Learning a Nanobody Interface, One Mutant at a Time

Target, signal transduction histidine kinase from Leptothrix cholodnii: MHALLRAAAGLLLNRRVWRAPVDPLTPSRLDAHQARFVDAFAPWHQQAARSLVAVGLTLRWARGTGVDTLRLTADTTRGLLAIAQDALDEVLRHASEPGQVRLELDLLHGETGSHLRMAVIDTGRTSTGPARQPASHGHELAMAQRHATQLGAQLEIGIDANGWCAELVLQLAPA
Starting nanobody, numbered sequentially along the chain: QVQLQESGGGLVQAGGSLRLSCAASGNIFGTGTSGWYRQAPGKEREFVAAILNNGITLYADSVKGRFTISRDNAKNTVYLQMNSLKPEDTAVYYCASRMRHYWGQGTQVTVSS

Predicted complex (target, then binder):
Amino acid sequence: MHALLRAAAGLLLNRRVWRAPVDPLTPSRLDAHQARFVDAFAPWHQQAARSLVAVGLTLRWARGTGVDTLRLTADTTRGLLAIAQDALDEVLRHASEPGQVRLELDLLHGETGSHLRMAVIDTGRTSTGPARQPASHGHELAMAQRHATQLGAQLEIGIDANGWCAELVLQLAPA
Amino acid sequence: QVQLQESGGGLVQAGGSLRLSCAASGNIFGTGTSGWYRQAPGKEREFVAAILNNGITLYADSVKGRFTISRDNAKNTVYLQMNSLKPEDTAVYYCASRMRHYWGQGTQVTVSS
Repeated sequence: MHALLRAAAGLLLNRRVWRAPVDPLTPSRLDAHQARFVDAFAPWHQQAARSLVAVGLTLRWARGTGVDTLRLTADTTRGLLAIAQDALDEVLRHASEPGQVRLELDLLHGETGSHLRMAVIDTGRTSTGPARQPASHGHELAMAQRHATQLGAQLEIGIDANGWCAELVLQLAPA
Repeated sequence: QVQLQESGGGLVQAGGSLRLSCAASGNIFGTGTSGWYRQAPGKEREFVAAILNNGITLYADSVKGRFTISRDNAKNTVYLQMNSLKPEDTAVYYCASRMRHYWGQGTQVTVSS
């Protein structure tokens, strides 16, 4: 059972071990139907909160007007979850002090239609903080950018004196 | 710590205009999404306008065509030009950086009929 388990699991354990399972009779088969976005996110949020508590962080889930009734396809929700997980993995890798992580969700409206904003913010990690961990630098962020491109979303990742932030804006299809 | 300070609120007649400003004590507007939210008495805080890091502007349906958000990165300031004001625009207006990560203390806008 030595190295073969690691090799066989490499694609799935590549920093995404807790990704929602893909089942031919559940998420993909229901992807033509829109479901409440927050209901699909709730299991991820619960697991994320547990992971953060384990390293001395708390998670606050902030949802703006309209988010609780927003319905998205399973494919879109899966892409958003993957990006949220990439951001969480970056937070967990750099966790060094007690603090708060925020998951922010907002429904925005532009000239070309509605947009969903999703942000993961770590206020305890600033541009003046300790050096970043060397392992896996860039991998989660490169994956997050790939997922954002596949969704047609804009993803901005940055750090300043007030914290680290991964912020996604996705234009939604017309209802 | 970054602080946001709103200014430019006040009392105005319906159909009038106001320009809100939000100055930040740190350089945060050029690194992410900035925006305005508002809260009327007894209601939840609601989205008004945002400007993305790439310059795309987004508006609530209720203000589209009447309000314009803009940003001056050199002055580290975000603006909200409010035209054709209505009594239902009466609220405390809050500036936010990174779409709710940092908040100002708010500025009152009152629109009389």

Everything said here about structure and binding comes from computational prediction, not from measurement.

1. The reference is always the best design so far, here the starting nanobody. A mutant carries the edits G32S and T33R in CDR1, Y59T in CDR2 and M99Y in CDR3. In the reference, G32 only grazes the target's E156, T33 hydrogen-bonds to the target's E167, Y59 pairs backbone to backbone with the target's H109, and M99 packs against the target's L108 and R117. Is this mutant something I'd regret ordering, binding-wise? Prediction: Probably; binding gets worse. The model finds no placement it trusts, so no new contacts can be read. R33 and Y99 are both bulkier than what they replace, which may hurt the fit. The reference stays.

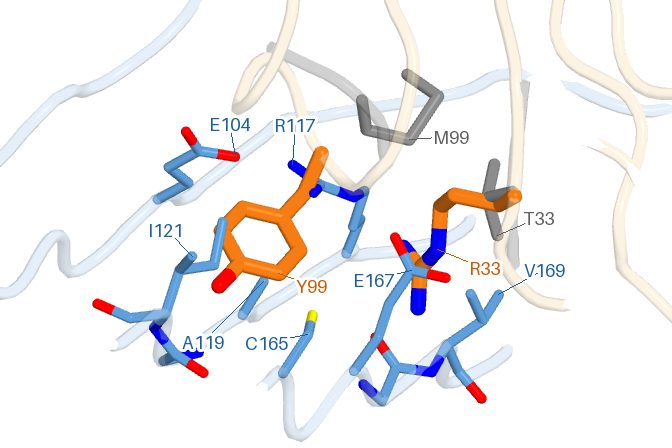
M99Y and T33R near the target's L108-side strand residues, including R117 and E167, with the mutant laid onto the earlier pose; old side chains are gray, new ones orange and target residues blue. Only one of the repeated predictions is pictured each time, with dashes for its possible hydrogen bonds; a bond that most other predictions lack is treated as absent in the text.

2. The next mutant has T57Q and L58I in CDR2, plus R98S and R100P in CDR3. T57 brushes the target's G110. L58 packs on the target's L108, H109, G110 and H115. R98 forms a salt bridge with the target's D160, bonds through its backbone to R117 and packs on C165. R100 forms a salt bridge with the target's D106 while sitting near the like-charged R102. Hypothetically, would these edits make the binder worse at binding the target or better? Prediction: Worse. The pose is too uncertain to show what the new residues do. A likely cost is the loss of two positive charges that face target acids. The reference is unchanged.

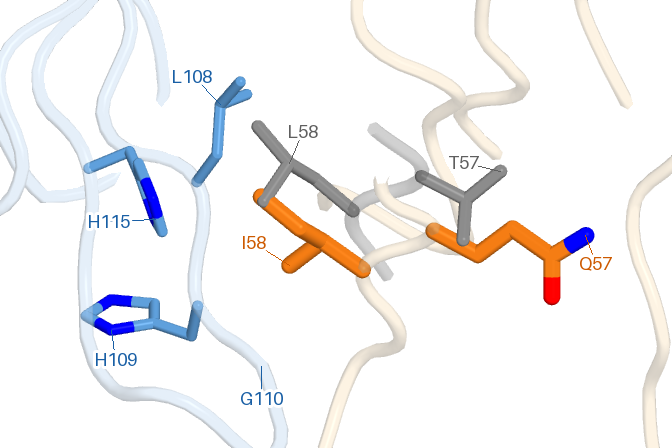
L58I and T57Q beside the target's L108, H109, G110 and H115.

3. Now take N54L and Y59E in CDR2 with M99S and Y102F in CDR3. N54 hydrogen-bonds to the target's Q154, Y59 makes its backbone pairing with H109, M99 packs on L108 and R117, and Y102 packs on N162. Give a verdict on this mutant: tighter, looser, or same binding? Prediction: Looser. Again no dependable complex appears, so the new contacts stay unknown. M99S probably gives up nonpolar bulk that suits the target's L108, though the other edits may matter as much. The reference stays.

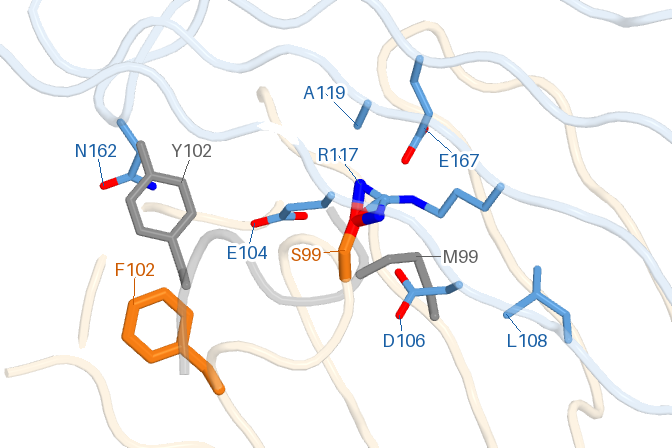
M99S and Y102F among target residues including L108, R117 and N162.

4. Here the edits are L52I, L58R and Y59W in CDR2 and Y102W in CDR3. L52 packs on the target's V169, and L58 on its L108, H109, G110 and H115. Y59 pairs with H109 through the backbone, and Y102 packs on N162. Classify the mutant as affinity-enhancing, affinity-reducing, or neutral toward the target. Prediction: Affinity-reducing. The modelled placement is unreliable, and what the new side chains touch is unclear. L58R puts a charge where a greasy side chain met the target's L108, a plausible penalty. None of these edits is kept.

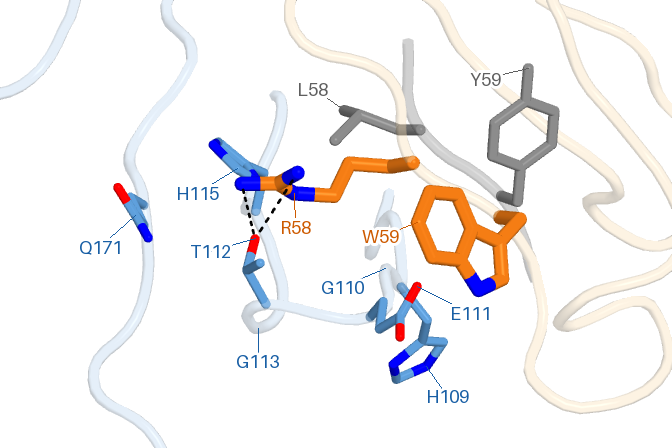
L58R and Y59W beside the target's H109, G110, E111 and H115.

5. This mutant combines I28V in CDR1, I56T and L58Y in CDR2, and M99S in CDR3. I28 grazes the target's D160 and I56 its Q154. L58 packs on L108, H109, G110 and H115, while M99 packs on L108 and R117. True or false: relative to the reference, the mutant would favor binding to the target. Prediction: False; it would disfavor binding. No settled pose comes out. L58Y and M99S both replace nonpolar side chains that meet the target's L108 with more polar ones, which may weaken that patch. The starting nanobody remains the reference.

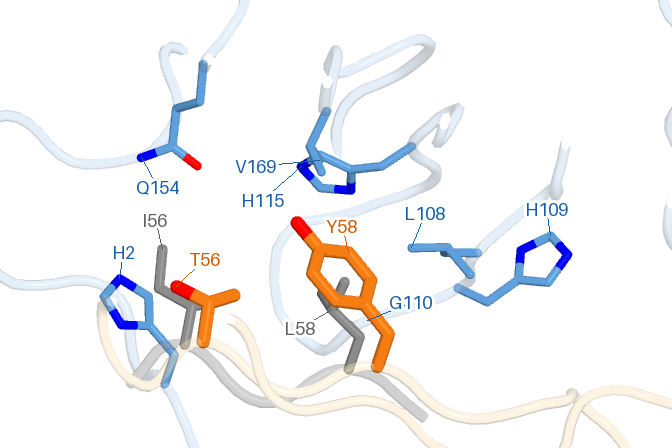
L58Y and I56T near the target's L108, H109, H115 and Q154.

6. Consider T31I and T33N in CDR1, N53S in CDR2 and R100K in CDR3. T31 grazes the target's E156, T33 hydrogen-bonds to E167, and N53 packs on E156. R100 holds its salt bridge with D106 but lies close to the target's R102, a like charge. Is this mutant something I'd regret ordering, binding-wise? Prediction: No, it improves binding, and by a large margin. N33 now hydrogen-bonds to the target's Q154 and E167, packs on E167, and bonds through its backbone to E156. S53 hydrogen-bonds to Q154 and E156. K100 keeps the salt bridge with D106 and packs on it, while I31 touches nothing steadily. The pose shifts: L58 leaves L108, and Y59's backbone pairing moves from H109 to E111. Small polar side chains at 33 and 53 seem to suit this polar stretch, but the edits aren't separated. All of them carry forward into a new reference.

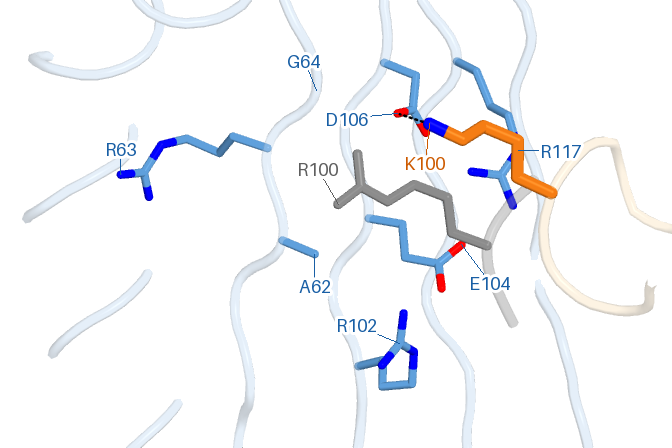
R100K near the target's R102, D106 and R117.

7. From the new reference, try I28A and F29N in CDR1 with R98K in CDR3. I28 grazes the target's D160 and N162. F29 packs on A131, G158 and D160. R98 now packs on C165 and bonds through its backbone to R117. Hypothetically, would these edits make the binder worse at binding the target or better? Prediction: Worse. A28 and N29 make only glancing contact, the latter with I159. K98 keeps both of R98's interactions, and M99 adds packing on E167. The contacts alone don't settle why the mutant falls behind. The reference stays.

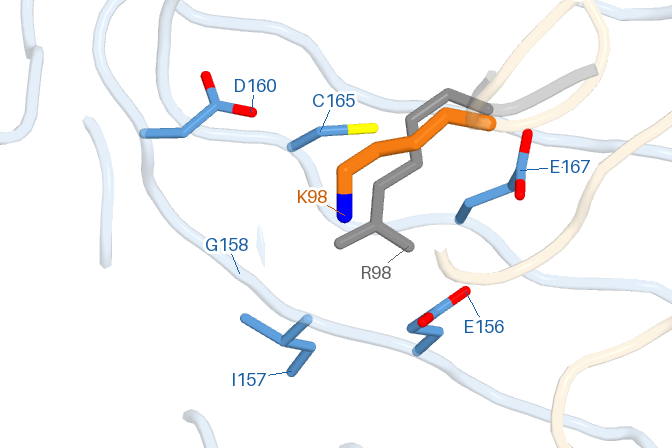
R98K near the target's G158, D160, C165 and E167.

8. The edits are F29W and G32L in CDR1 with L52I and Y59H in CDR2. F29 packs on the target's A131, G158 and D160, and G32 grazes E156. L52 packs on Q154 and V169. Y59 packs on E111 and pairs with it backbone to backbone. Give a verdict on this mutant: tighter, looser, or same binding? Prediction: Looser, by a lot. W29 packs on the target's E156, I157 and G158, and L32 still only grazes E156. I52 keeps V169 but leaves Q154. H59 keeps the backbone pairing without the packing. L58 regains L108, yet N33 loses its hydrogen bond to Q154. Weaker engagement of polar Q154 may be part of the cost. The reference holds.

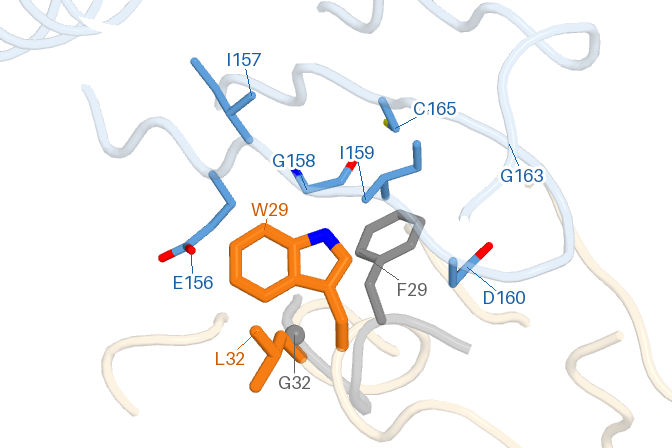
F29W and G32L near the target's E156, I157, G158 and D160.

9. Next come N33T in CDR1 and R98L, M99P and K100R in CDR3. N33 hydrogen-bonds to the target's Q154 and E167, packs on E167 and bonds through its backbone to E156. R98 packs on C165 and bonds through its backbone to R117, M99 packs on L108 and R117, and K100 pairs with D106. Classify the mutant as affinity-enhancing, affinity-reducing, or neutral toward the target. Prediction: Affinity-reducing, strongly so. The complex can't be modelled with confidence. N33T removes an amide that engages polar target residues, one possible reason among several. The reference is unchanged.

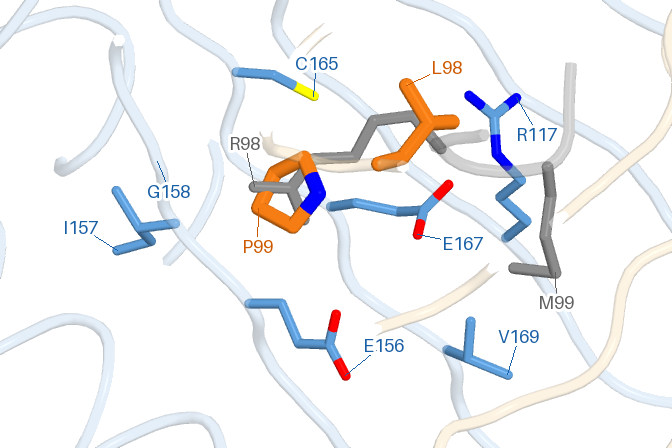
R98L and M99P near the target's R117, C165 and E167.

10. This mutant has N33D in CDR1, L52K and Y59S in CDR2, and Y102F in CDR3. N33 engages the target's Q154, E156 and E167, as before. L52 packs on Q154 and V169, and Y59 packs on and pairs with E111. Y102 hydrogen-bonds to D160 and packs on N162. True or false: relative to the reference, the mutant would favor binding to the target. Prediction: False; it would strongly disfavor binding. No credible arrangement survives. N33D sets a negative charge near the target's E156 and E167, where repulsion is likely. Nothing is carried forward.

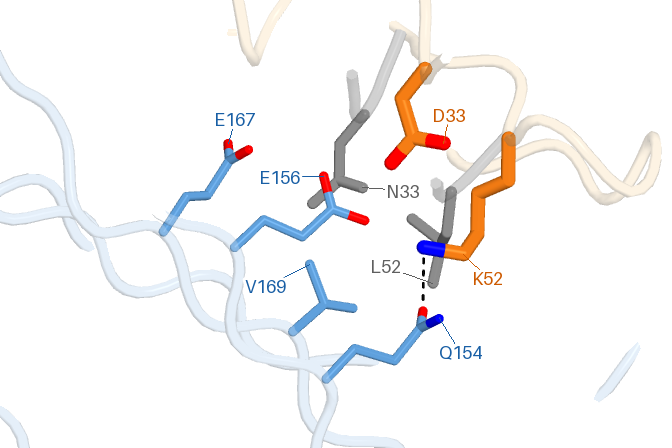
N33D and L52K near the target's Q154, E156, E167 and V169.

11. Take L52Y and N54P in CDR2 with R98S and H101N in CDR3. L52 packs on the target's Q154 and V169, and N54 brushes Q154. R98 packs on C165 and bonds through its backbone to R117, while H101 packs on I121. Is this mutant something I'd regret ordering, binding-wise? Prediction: Probably; binding gets much worse. The predicted position can't be trusted, so the fate of each contact is unknown. L52Y is bulkier and more polar than leucine, perhaps a poor match for the target's V169. The reference stays.

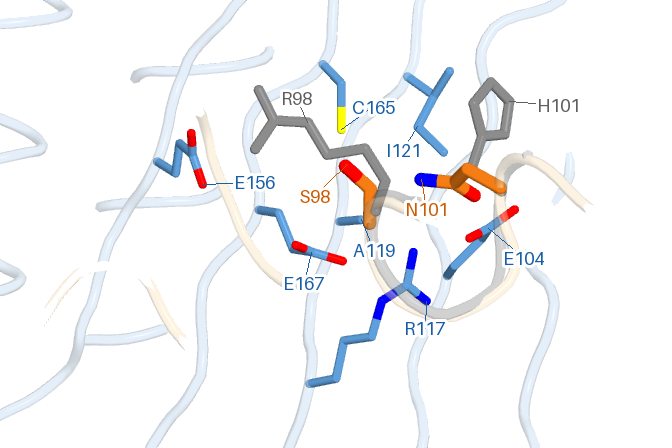
R98S and H101N near the target's R117, I121 and C165, with the mutant laid onto the earlier pose.

12. Here are L52F and S53D in CDR2 with Y102L in CDR3. L52 packs on the target's Q154 and V169. S53 hydrogen-bonds to Q154 and E156. Y102 hydrogen-bonds to D160 and packs on N162. Hypothetically, would these edits make the binder worse at binding the target or better? Prediction: Much worse. The model doesn't commit to a binding pose. S53D brings a negative charge next to the target's E156, so repulsion is a reasonable guess. The reference is kept.

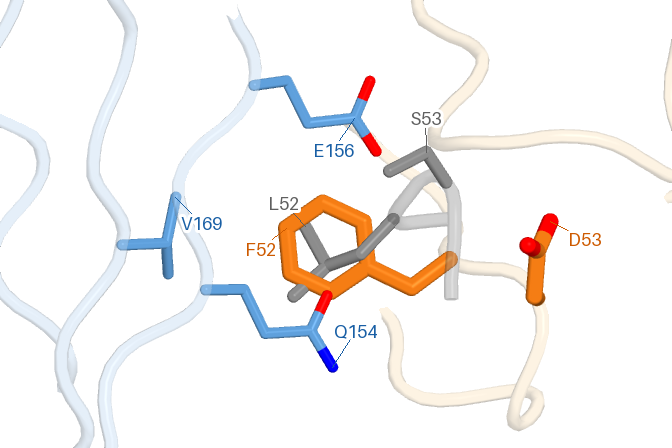
L52F and S53D near the target's Q154, E156 and V169.

13. Now I28L in CDR1, L52G in CDR2, and R98L and Y102N in CDR3. I28 grazes the target's D160 and N162, and L52 packs on Q154 and V169. R98 packs on C165 and bonds through its backbone to R117. Y102 hydrogen-bonds to D160 and packs on N162. Give a verdict on this mutant: tighter, looser, or same binding? Prediction: Much looser. No firm interface can be described. L52G removes the side chain that packs on the target's V169, a likely loss, though not one tested alone. The reference stays.

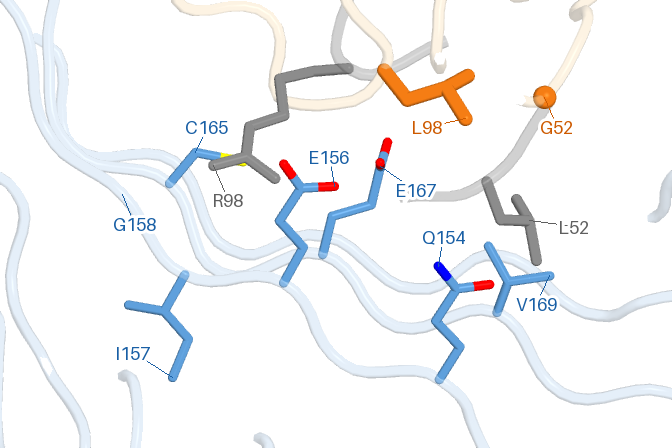
R98L and L52G near the target's Q154, C165, E167 and V169.

14. The edits are N27K and N33F in CDR1, L58F in CDR2 and Y102K in CDR3. N27 grazes the target's P130, and N33 engages Q154, E156 and E167. L58 packs on H115, and Y102 hydrogen-bonds to D160 and packs on N162. Classify the mutant as affinity-enhancing, affinity-reducing, or neutral toward the target. Prediction: Affinity-reducing, by a wide margin. The pose shifts. F33 packs on the target's R117 and keeps only a backbone hydrogen bond to E167. F58 gains packing on L108, H109 and G110, but K102 finds no lasting partner and K27 merely grazes D160 and A161. I31 now packs on G158 and N54 bonds to Q154, while F47 loses L108, S53 its bond to Q154, and Y59 its pairing with E111. Phenylalanine's nonpolar ring can't replace N33's polar side-chain contacts, which probably contributes. The reference holds.

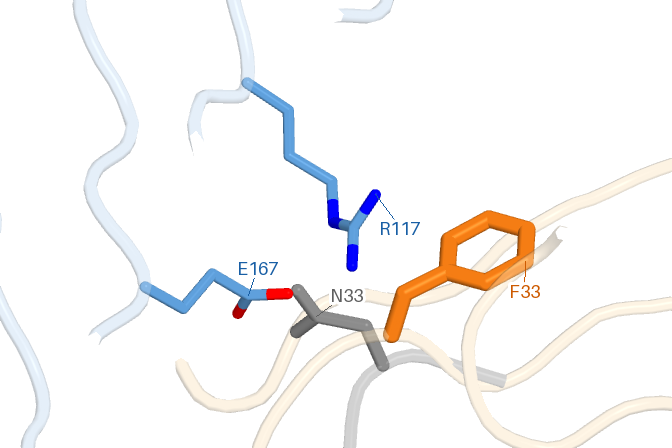
N33F near the target's R117 and E167, with the old binder laid onto the new pose.

15. Try N27Y and I28M in CDR1 with K100Y in CDR3. N27 grazes the target's P130, I28 grazes D160 and N162, and K100 packs on D106 and forms a salt bridge with it. True or false: relative to the reference, the mutant would favor binding to the target. Prediction: False; it would disfavor binding. Y27 packs on A131, M28 has no steady partner, and Y100 only skims E104 and R117 as the pose shifts. Tyrosine lacks the positive charge that pairs with the target's D106, the likeliest loss here. The reference stays.

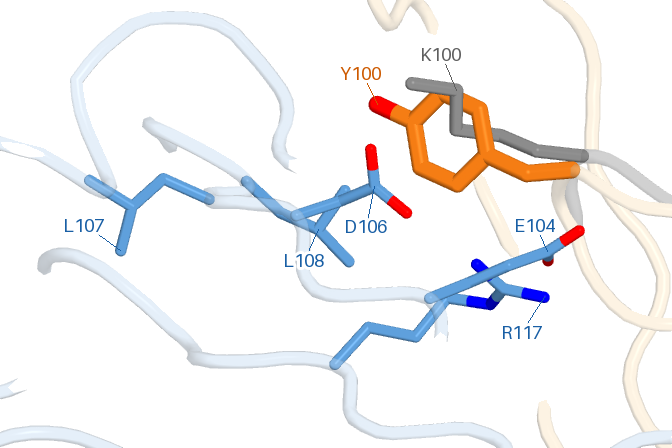
K100Y near the target's E104, D106 and R117.

16. This mutant pairs F29S in CDR1 with H101A and Y102W in CDR3. F29 packs on the target's A131, G158 and D160. H101 packs on I121. Y102 hydrogen-bonds to D160 and packs on N162. Is this mutant something I'd regret ordering, binding-wise? Prediction: No, it improves binding. S29 merely grazes I159, and A101 makes a backbone hydrogen bond to R102. W102 packs on the target's T123 and N162. Elsewhere, V2 now packs on D160 and R98 on G158. Tryptophan's larger aromatic surface may help, but the edits came together, and Y102W also sat in a poor mutant of the starting nanobody. All of them join the new reference.

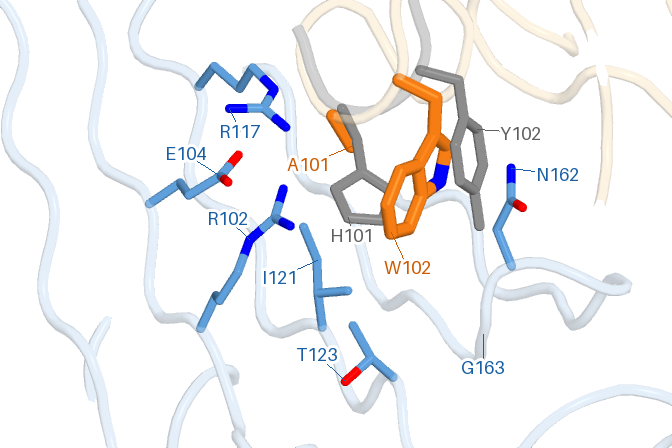
Y102W and H101A near the target's R102, I121, T123 and N162.

17. Next are N33T in CDR1, S53N and I56T in CDR2, and W102Y in CDR3. N33 hydrogen-bonds to the target's Q154 and E167 and packs on E156 and E167. S53 hydrogen-bonds to Q154 and E156, I56 has no steady contact, and W102 packs on T123 and N162. Hypothetically, would these edits make the binder worse at binding the target or better? Prediction: Much worse. The pose becomes unreliable. N33T, S53N and W102Y each restore a starting residue, so the drop fits the earlier gains, without showing which reversal matters most. The reference is unchanged.

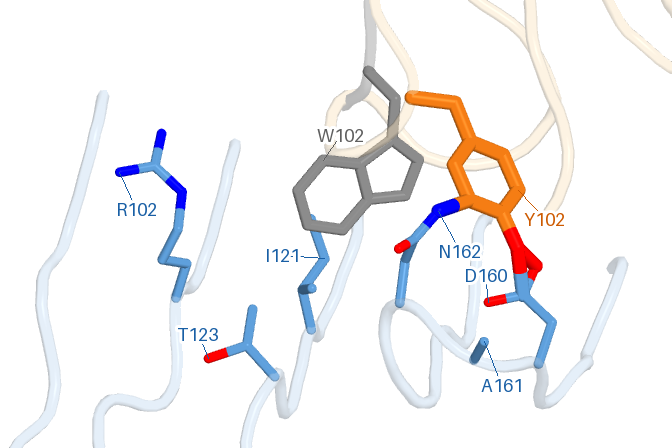
W102Y near the target's I121, T123, D160 and N162.

18. Finally, L52I and S53R in CDR2 meet R98G in CDR3. L52 packs on the target's Q154 and V169, and S53 hydrogen-bonds to Q154 and E156. R98 forms salt bridges with E156 and D160, packs on G158 and C165, and bonds through its backbone to R117. Give a verdict on this mutant: tighter, looser, or same binding? Prediction: Much looser. I52 keeps only V169, R53 just brushes Q154 and E156, and G98 grazes E167. The pose shifts: E44 gains a salt bridge with the target's R60, L58 packs on L108, and Y59 pairs with H109, but V2 loses D160 and N162. Glycine has no charge to offer the target's acids, a probable cost. The reference stands.

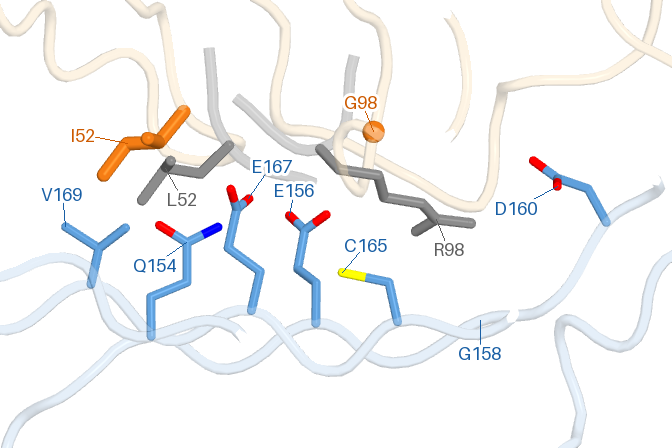
R98G and L52I near the target's Q154, E156, D160 and V169.

The overall best is therefore the reference from mutant 16, predicted to be far better than the start. It carries F29S, T31I, T33N, N53S, R100K, H101A and Y102W.

Final nanobody: QVQLQESGGGLVQAGGSLRLSCAASGNISGIGNSGWYRQAPGKEREFVAAILSNGITLYADSVKGRFTISRDNAKNTVYLQMNSLKPEDTAVYYCASRMKAWWGQGTQVTVSS

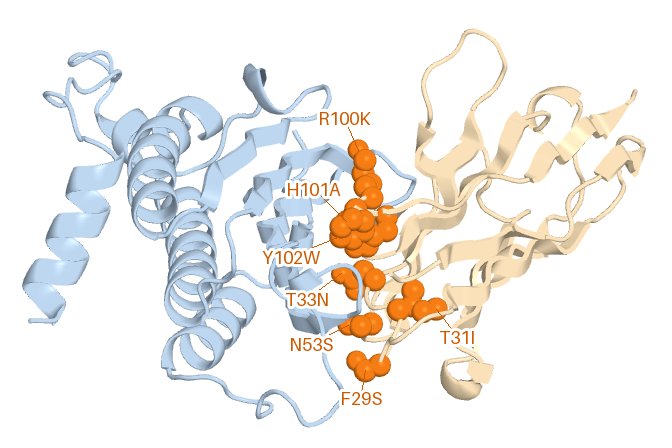
The whole final complex, with the target pale blue, the binder pale orange, and the side chains that differ from the start shown as orange spheres.

What does this target want from a binder? The predictions favor a small, polar, uncharged side chain at 33 and 53: N33 and S53 both reach the target's Q154, with E167 and E156 nearby. At 52 and 58 they favor leucine. Every replacement tried there sits in a poorer mutant, even the conservative L52I, though never alone. M99 likewise looks worth keeping for its packing on the target's L108 and R117.

Positive charge suits the target's acids. R98 faces E156 and D160, and K100 faces D106. Charge alone may not be enough at 98, since R98K also appears in a poorer mutant. At 102, a large aromatic is favored, with tryptophan ahead in the later background. Y59 contributes through its backbone as well as by packing on E111, and its replacements all fall in poorer mutants.

The predictions advise against acids at 33, 53 and 59, close to the target's own E156, E167 and E111, and against swapping the arginine at 98 for a small or greasy residue. Bulk seems dispensable at 29 and 101, where serine and alanine arrived with a gain. Because the edits always came in groups, each of these lessons is a lead to test singly, not a settled rule.